Fitting a minibinder to an oxidoreductase subunit

An exposed strand poses a chemical problem: its backbone needs hydrogen-bond partners, while the greasy and charged side chains around it need suitable neighbors. Such a site, flanked by helices, lies on subunit C of the 2-oxoacid:acceptor oxidoreductase from Desulfofervidus auxilii.

Target sequence: MKTKTIIAGFGGQGVLFLGDLIAYCAMKEGKYVTWVPSYGPESRGGTCNCQVIYADTPIGSPAIVHPDILIVFNVPSLYKFLPRLKNKGILFYDSFLIKEPSLRKDIKVIEVPAFQLSKMGNMVMMGAFIAVTKQIKLRTVYETLEEKLTGAKAKFIPINKEAIEQGIKYVEQKKEV

Starting binder, 78 residues: DRAYAEFMNQMRQFFEEGTAKIKKYAKTQAEVAAGVQAMSDQAKEIAEKFKDVLDVTSEAIVTGIGEWQMIVTFRKKN

Predicted complex (target, then binder):
């Protein structure tokens, strides 16, 4: 198994932390991992991105040409990376921040109003990600949060967990309709 | 386990701070390249501090005009 994910948005939307969390959780579950935060010109917005690969076998290149999964939090990132998403790949986008996007018809689309549901919208999207992909255990995510948010930051663990649970619930409820 | 979390927290914070400095102070592509090289040197230094407990590498590279990235590869040591 090998999963290639690009996460992109504005700075301050927790793009890098979301990629970090995915990478760390995959590593805790015994995967080979690469984590590649990137910055590009802000003149068009949405140039903060993070590329994450996790696999059962060693990773030859950290470069992602055609991601399996794309997670986006703004319009510039959506249109920059959408053409690269593989055929039958999965798009997660924030439907609160991105209105009526023009999308390819050959992909699976998961729309989540992540930053409407919580100010921790990146963690809402983490919940949606694990619920849809089923590749990372929720227990691993909670253990990772406790390891990463220590000292004065430990008080933020409950709000992160709540946001993740909201993302899971949102995706699951859509399937019940 | 906390060693992985501390390493990644430092790498993420370091990339964010280094990126903010380059954005604020670098006026030419040569200054961008110098800033990214300094980022790479420090990223390698941070990875070296953890090498006894983690199987990690880290570097930063320029990928285009005004574009750069950090590359971190890790897995838990057996």
């Amino acid at each position: 198994m090998k999963t290639k994910t690009i996460i992109a948005g504005f700075g301050g939307q927790g793009v890098l932390f979301l990629g970090d969390l995915i990478a760390y959780c995959a590593m805790k579950e015994g995967k080979y991992v690469t984590w590649v935060p990137s910055y590009g010109p802000e003149s068009r917005g949405g140039t903060c991105n993070c590329q994450v690969i996790y696999a059962d076998t060693p990773i030859g290149s950290p470069a992602i040409v055609h991601p399996d999964i794309l997670i986006v939090f703004n319009v510039p990132s959506l249109y920059k990376f959408l053409p690269r998403l593989k055929n039958k790949g999965i798009l997660f986008y924030d439907s609160f921040l991105i209105k009526e996007p023009s999308l390819r018809k050959d992909i699976k689309v998961i729309e989540v109003p992540a930053f409407q549901l919580s100010k921790m919208g990146n963690m809402v999207m983490m919940g949606a990600f694990i619920a849809v992909t089923k590749q990372i255990k929720l227990r691993t995510v909670y253990e990772t949060l406790e390891e990463k948010l220590t000292g004065a930051k430990a008080k933020f663990i409950p709000i992160n967990k709540e946001a993740i649970e909201q993302g899971i619930k949102y995706v699951e409820q859509k399937k019940e309709v | 386990d906390r060693a992985y979390a501390e390493f990644m927290n430092q790498m993420r914070q370091f990339f964010e701070e280094g990126t903010a400095k380059i954005k604020k102070y670098a006026k030419t592509q040569a200054e961008v390249a110098a800033g990214v090289q300094a980022m790479s040197d420090q990223a390698k230094e941070i990875a070296e501090k953890f090498k006894d407990v983690l199987d990690v590498t880290s570097e930063a590279i320029v990928t285009g005009i005004g574009e750069w990235q950090m590359i971190v590869t890790f897995r838990k040591k057996n």

The binder's second strand pairs with the target backbone from Val33 to Tyr39, and its first helix lies across target Leu16, Asp20, Tyr24 and Trp35. All structures and binding changes here come from computer prediction, with nothing measured at the bench. Each step mutates the binder and is compared with the parent, the best design so far.

Problem 1. What does Ile71Val do in the binder's pairing strand?

Solution. It is predicted to be harmless, with no real gain, so the parent stays. Valine reaches target Val36 and Pro62 as isoleucine does, suggesting that the extra carbon is dispensable.

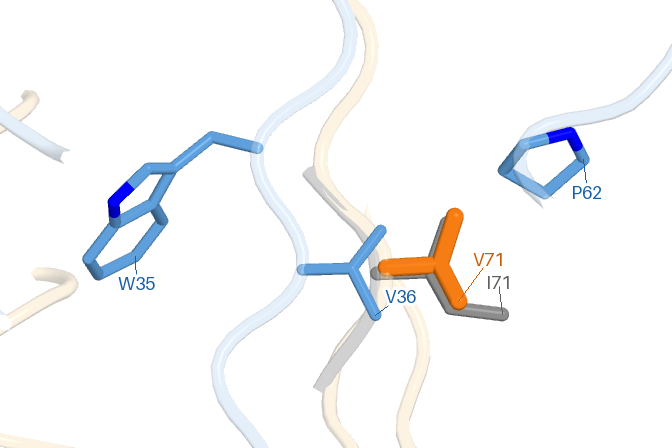
Ile71Val beside target Trp35, Val36 and Pro62, with the old side chain gray, the new one orange and target residues blue. Only one of the repeated predictions is pictured each time, with dashes for its possible hydrogen bonds; the text follows the consensus of the predictions, so the two can differ.

Problem 2. How does Ala5Trp fare in the first helix?

Solution. Predicted affinity falls sharply. Alanine nestles among target Tyr24, Glu147 and Lys148, with a backbone hydrogen bond to Tyr24. Tryptophan loses Tyr24, and binder Asn9 loses its hydrogen bonds to Lys148. The rigid double ring probably pushes the helix out of position.

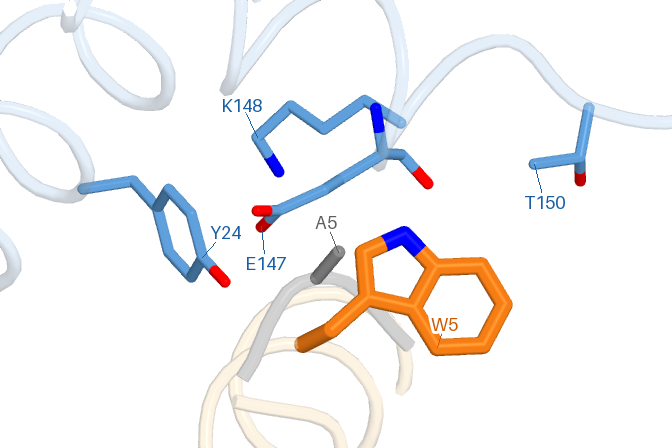
Ala5Trp with target Tyr24, Glu147, Lys148 and Thr150.

Problem 3. What follows from Met70Phe in the strand?

Solution. It is predicted to be very harmful. Both residues touch target Pro37 and pair with its backbone, so the contacts do not explain the loss. Methionine's flexibility may allow a fit that a ring cannot match.

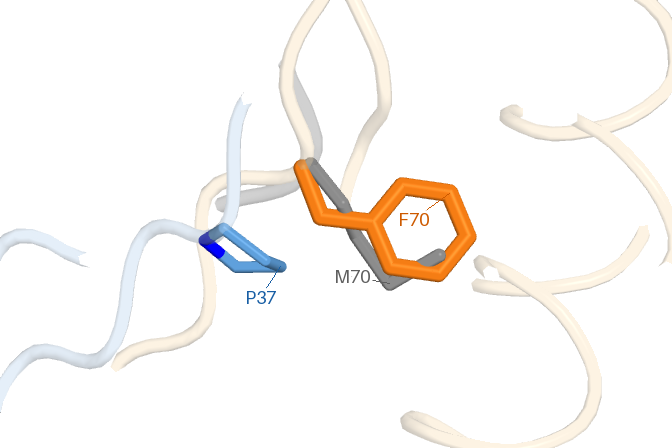
Met70Phe against target Pro37.

Problem 4. What about Arg2Ser with Phe15Tyr, both in the first helix?

Solution. The pair is predicted to be harmful. Position 2 only grazes the target either way. Tyr15 gains hydrogen bonds to the backbone of target Pro37 and Tyr39, but binder Trp68 loses its pairing and packing with Tyr39. The hydroxyl may compete with the strand, though neither mutation is tested alone.

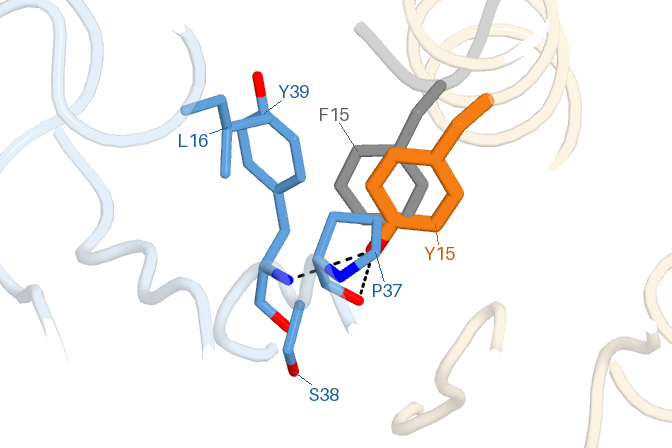
Phe15Tyr among target Leu16, Pro37, Ser38 and Tyr39.

Problem 5. How do the strand mutations Trp68Tyr and Val72Thr perform together?

Solution. Predicted affinity rises, and this becomes the parent. Tyr68 keeps both the backbone bond and the packing with target Tyr39. Thr72, branched like valine and suited to a strand, still pairs with target Trp35 but gives up packing against it, while binder Met11 now touches Trp35. The credit cannot be divided.

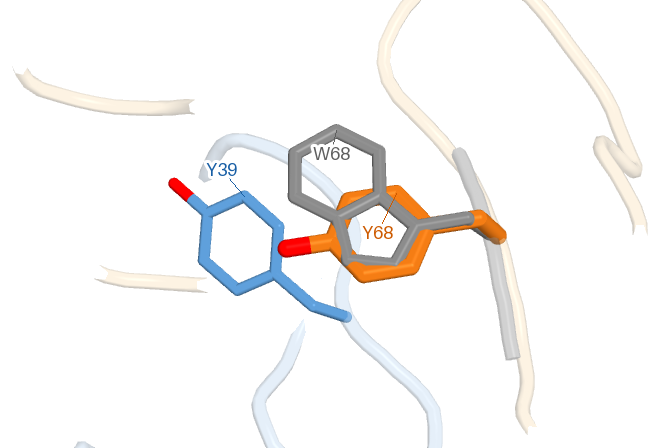
Trp68Tyr next to target Tyr39.

Problem 6. What happens with Met8Phe in the helix and Phe74Gln in the strand?

Solution. Predicted affinity drops steeply. Phe74 covers target Ala23, Met27 and Val33, and of these glutamine packs only with Met27. Phe8 trades target Asp20 for Met27. A polar amide probably serves this greasy patch poorly, although crowding by Phe8 could also contribute.

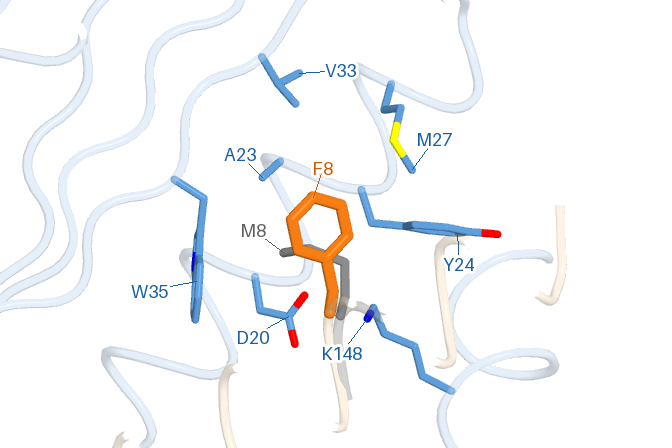
Met8Phe near target Asp20, Tyr24, Met27 and Trp35.

Problem 7. What is the effect of Thr73Asn, midway between those strand positions 72 and 74?

Solution. It is predicted to be harmful. Threonine only brushes target Val33 and Thr34, whereas asparagine hydrogen-bonds to Thr34, and binder Glu67 loses touch with target Gly40. Asparagine's weaker preference for strands may outweigh the new bond in this parent.

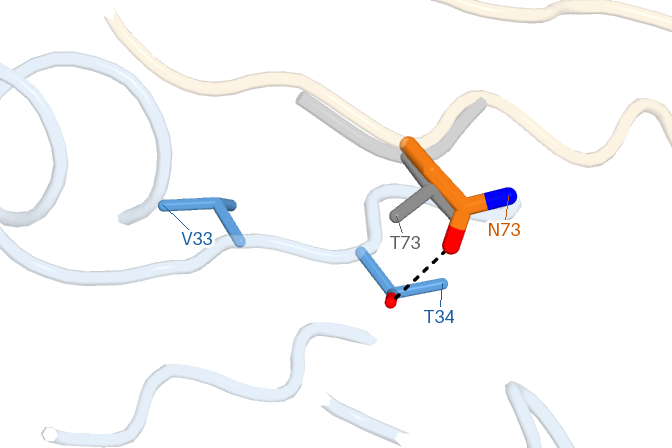
Thr73Asn beside target Val33 and Thr34.

Problem 8. How do Gly66His and Lys76Arg fare in the loops at either end of the strand?

Solution. Predicted affinity falls. Histidine rests against target Pro41, which glycine scarcely reaches, and arginine keeps lysine's contact with target Met27. Even a new salt bridge from binder Asp1 to target Lys28 brings no net gain. The contacts leave this unexplained, but the loop may need glycine's backbone freedom.

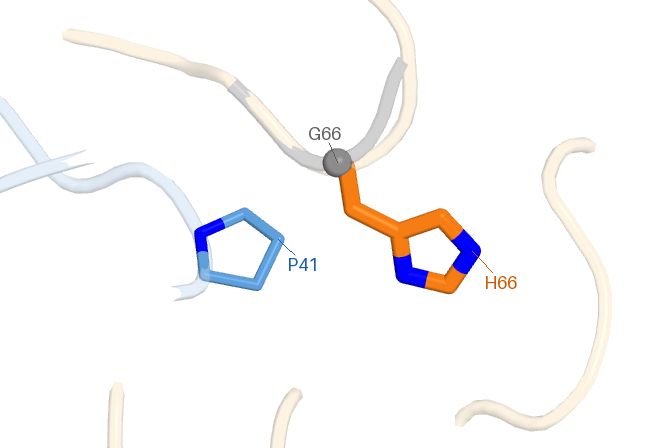
Gly66His by target Pro41.

Problem 9. What does Thr19Asn do farther along the first helix?

Solution. The mutation is predicted to be harmful. Asparagine still touches target Tyr39, but its neighbors shift: binder Phe15 leaves target Leu16 for Tyr39, and binder Lys23 swaps Tyr39 for a backbone bond to target Gly40. Threonine's methyl group may seat the ring better than an amide does.

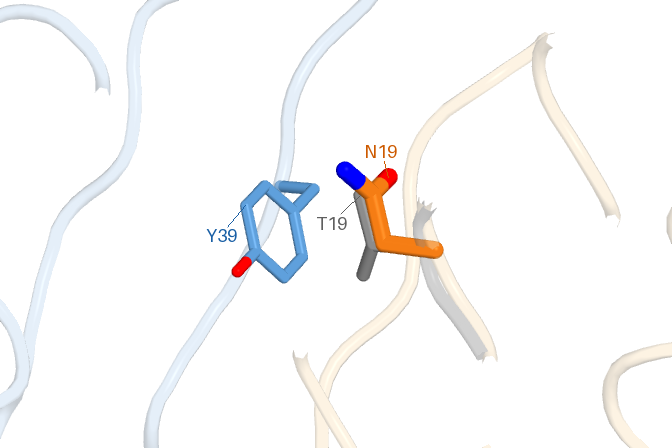
Thr19Asn against target Tyr39.

Problem 10. What comes of Ala5Ser with Gln13Phe in that helix?

Solution. Predicted affinity declines. Serine hydrogen-bonds to target Tyr24 and the Glu147 backbone but loses alanine's contact with Lys148, and binder Asn9 loses the Lys148 backbone. Gln13 hardly reaches target Lys153, and phenylalanine finds no lasting partner. Either a polar group at 5 or an exposed ring at 13 could be responsible.

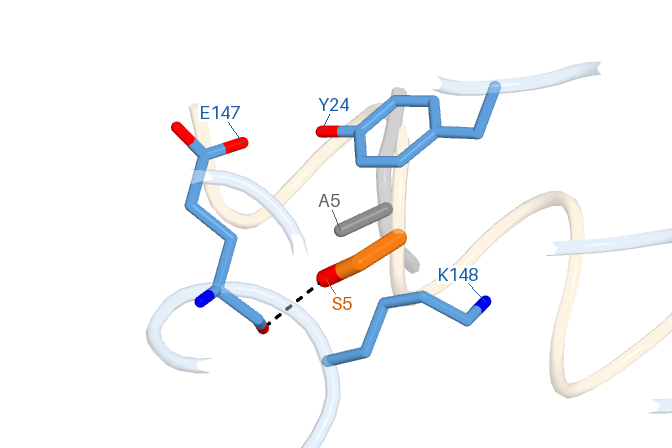
Ala5Ser with target Tyr24, Glu147 and Lys148.

Problem 11. How do Glu67Pro and Arg75Met perform at opposite ends of the strand?

Solution. They are predicted to be severely harmful, and the complex can no longer be modelled reliably. In the parent, Glu67 touches target Gly40 and Arg75 lies against target Tyr32. Proline may distort the strand's start, and methionine lacks arginine's attraction to an aromatic ring, but both explanations are guesses.

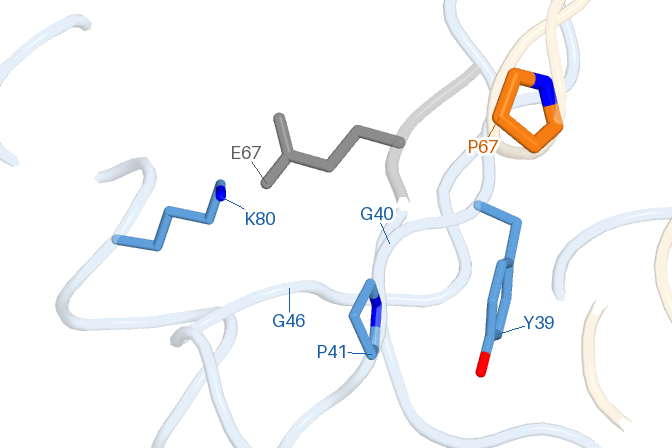
Glu67Pro, laid onto the parent's pose, near target Tyr39, Gly40 and Pro41.

Problem 12. What does Asp1Pro do at the binder's amino terminus?

Solution. It is predicted to be helpful and is carried forward. The backbone bond to target Tyr24 persists, so the contacts offer no clear cause. Removing a negative charge near target Glu147 might help in this setting.

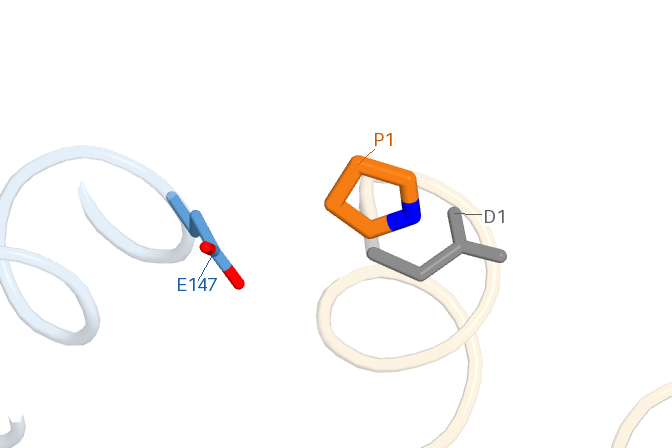
Asp1Pro near target Glu147.

Problem 13. What is the joint effect of Tyr4Val, Ala5Met, Tyr68Lys and Lys76Gln?

Solution. The set is predicted to be harmless, and the parent stays. Val4 retains target Tyr24 and Met27. Met5 keeps alanine's packing partners, though not its backbone bond, so a larger but flexible side chain appears to fit. Lys68 pairs with target Tyr39 without packing against it, and Gln76 loses target Lys28. New contacts from binder Phe15 and Glu16 to Tyr39 may compensate.

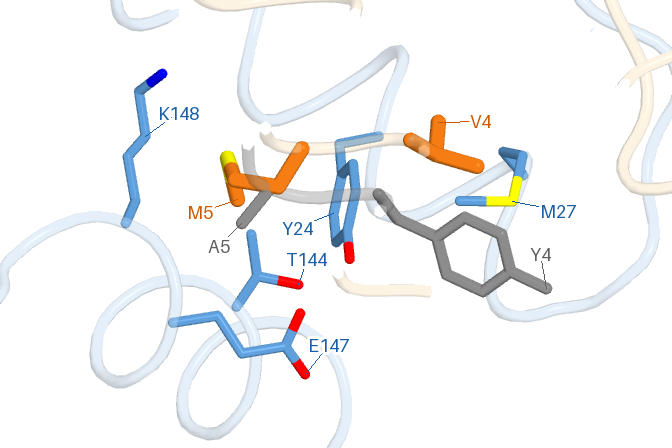
Ala5Met and Tyr4Val among target Tyr24, Met27, Glu147 and Lys148.

Problem 14. How do Met11Lys in the helix and Phe74Tyr in the strand fare?

Solution. Predicted affinity plunges, leaving no trustworthy binding arrangement. The parent's Met11 touches target Trp35, and Phe74 covers target Ala23, Met27 and Val33. Burying a charge or a hydroxyl on these nonpolar surfaces is probably costly, and either mutation could be the cause.

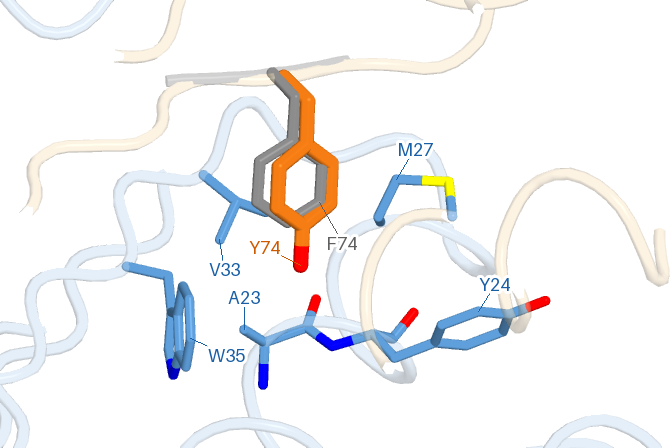
Phe74Tyr with target Ala23, Tyr24, Met27, Val33 and Trp35.

Problem 15. What results from Tyr68Phe with Thr72Val in the strand?

Solution. The pair is predicted to be very harmful. Val72 regains packing with target Trp35, while binder Met11 loses it. Phe68 leaves target Tyr39 and bonds through its backbone to Ser38, and binder Gln69 and Thr73 lose hydrogen bonds to target Ser38 and Thr34. Disturbed strand pairing is a plausible cause, since Lys68 keeps that pairing and is tolerated in step 13.

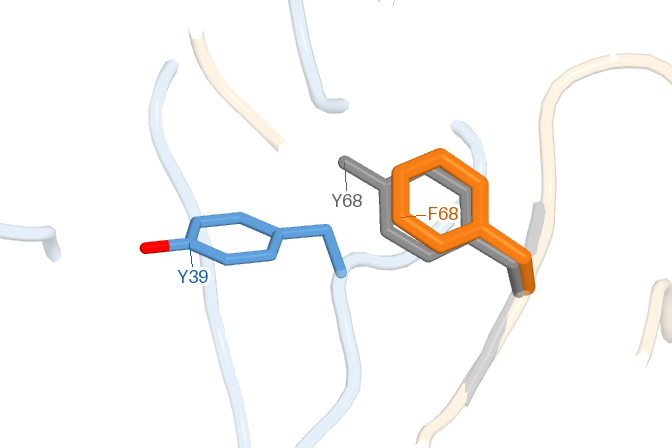
Tyr68Phe beside target Tyr39.

Problem 16. What does Gln13Glu do in the first helix?

Solution. Predicted affinity holds steady, so the parent stays. Glutamine has no lasting target partner, while glutamate forms a salt bridge with target Lys153. At the rim of an interface, water probably competes well with such a pair.

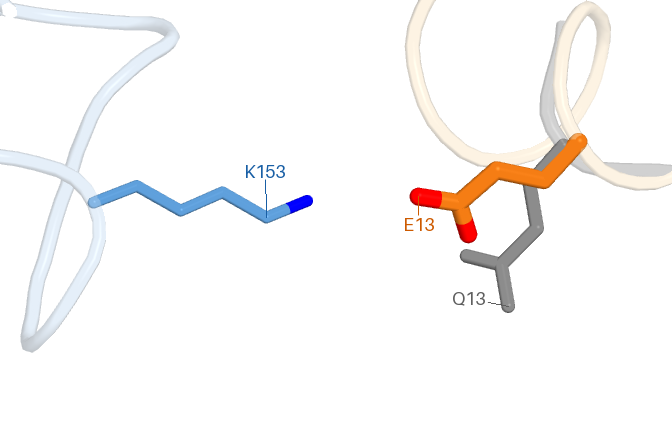
Gln13Glu and target Lys153.

Problem 17. How do Pro1Asp, Tyr4Arg, Ile71Val and Thr73Asn perform together?

Solution. They are predicted to be helpful, and all are kept. Asp1 and Arg4 preserve the contacts with target Tyr24, Arg4 still meets Met27, Val71 retains Val36 and Pro62, and Asn73 bonds to Thr34 as this parent's threonine does. Binder Met11 loses target Trp35. These contacts do not explain the gain. Arg4 may complement the nearby acidic target Glu147, but it is never tested alone. The set reverses step 12 and includes the mutation predicted harmful in step 7, so context evidently matters.

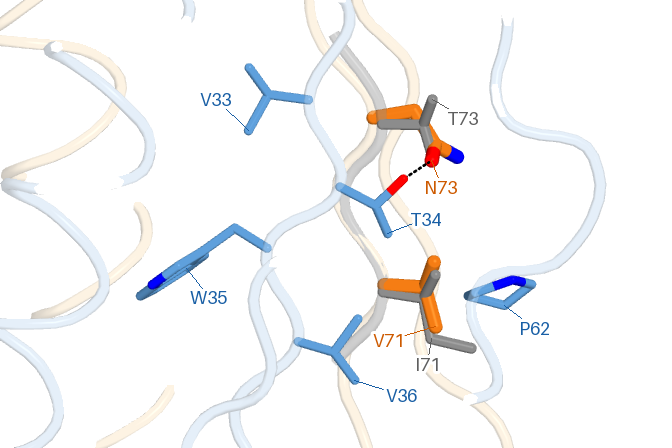
Ile71Val and Thr73Asn along target Val33, Thr34, Trp35, Val36 and Pro62.

The design from step 17 is the best overall, with a confidently modelled interface and predicted binding far above that of the start. It carries Tyr4Arg, Trp68Tyr, Ile71Val, Val72Thr and Thr73Asn.

Final binder: DRARAEFMNQMRQFFEEGTAKIKKYAKTQAEVAAGVQAMSDQAKEIAEKFKDVLDVTSEAIVTGIGEYQMVTNFRKKN

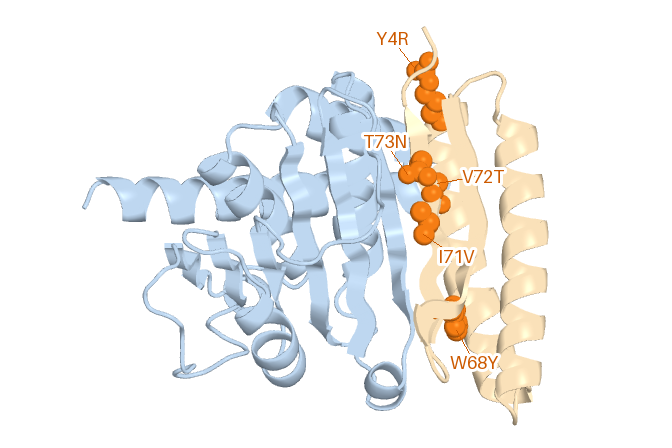
The final complex, with the target pale blue, the binder pale orange and the side chains that differ from the start as orange spheres.

The predictions favor a binder strand whose positions 68, 70, 72 and 74 pair with target Tyr39, Pro37, Trp35 and Val33. They favor flexible methionine at 70, phenylalanine at 74 over the nonpolar patch, Tyr68 together with Thr72, and valine or isoleucine at 71. In the helix, they favor alanine at 5, with methionine tolerated in combination, along with Met8, Phe15 and Thr19. The best design also retains Asn9 bonded to target Lys148 and Arg12 bridged to target Asp20, though neither is varied. Positions 1, 4 and 73 allow alternatives depending on context.

The predictions disfavor tryptophan at 5, phenylalanine at 70 and asparagine at 19. Less certainly, because they come in pairs of mutations, they disfavor polar groups at 11 and 74, proline at 67 and replacing Gly66. An added hydrogen bond or salt bridge is not enough by itself to raise predicted affinity on this target.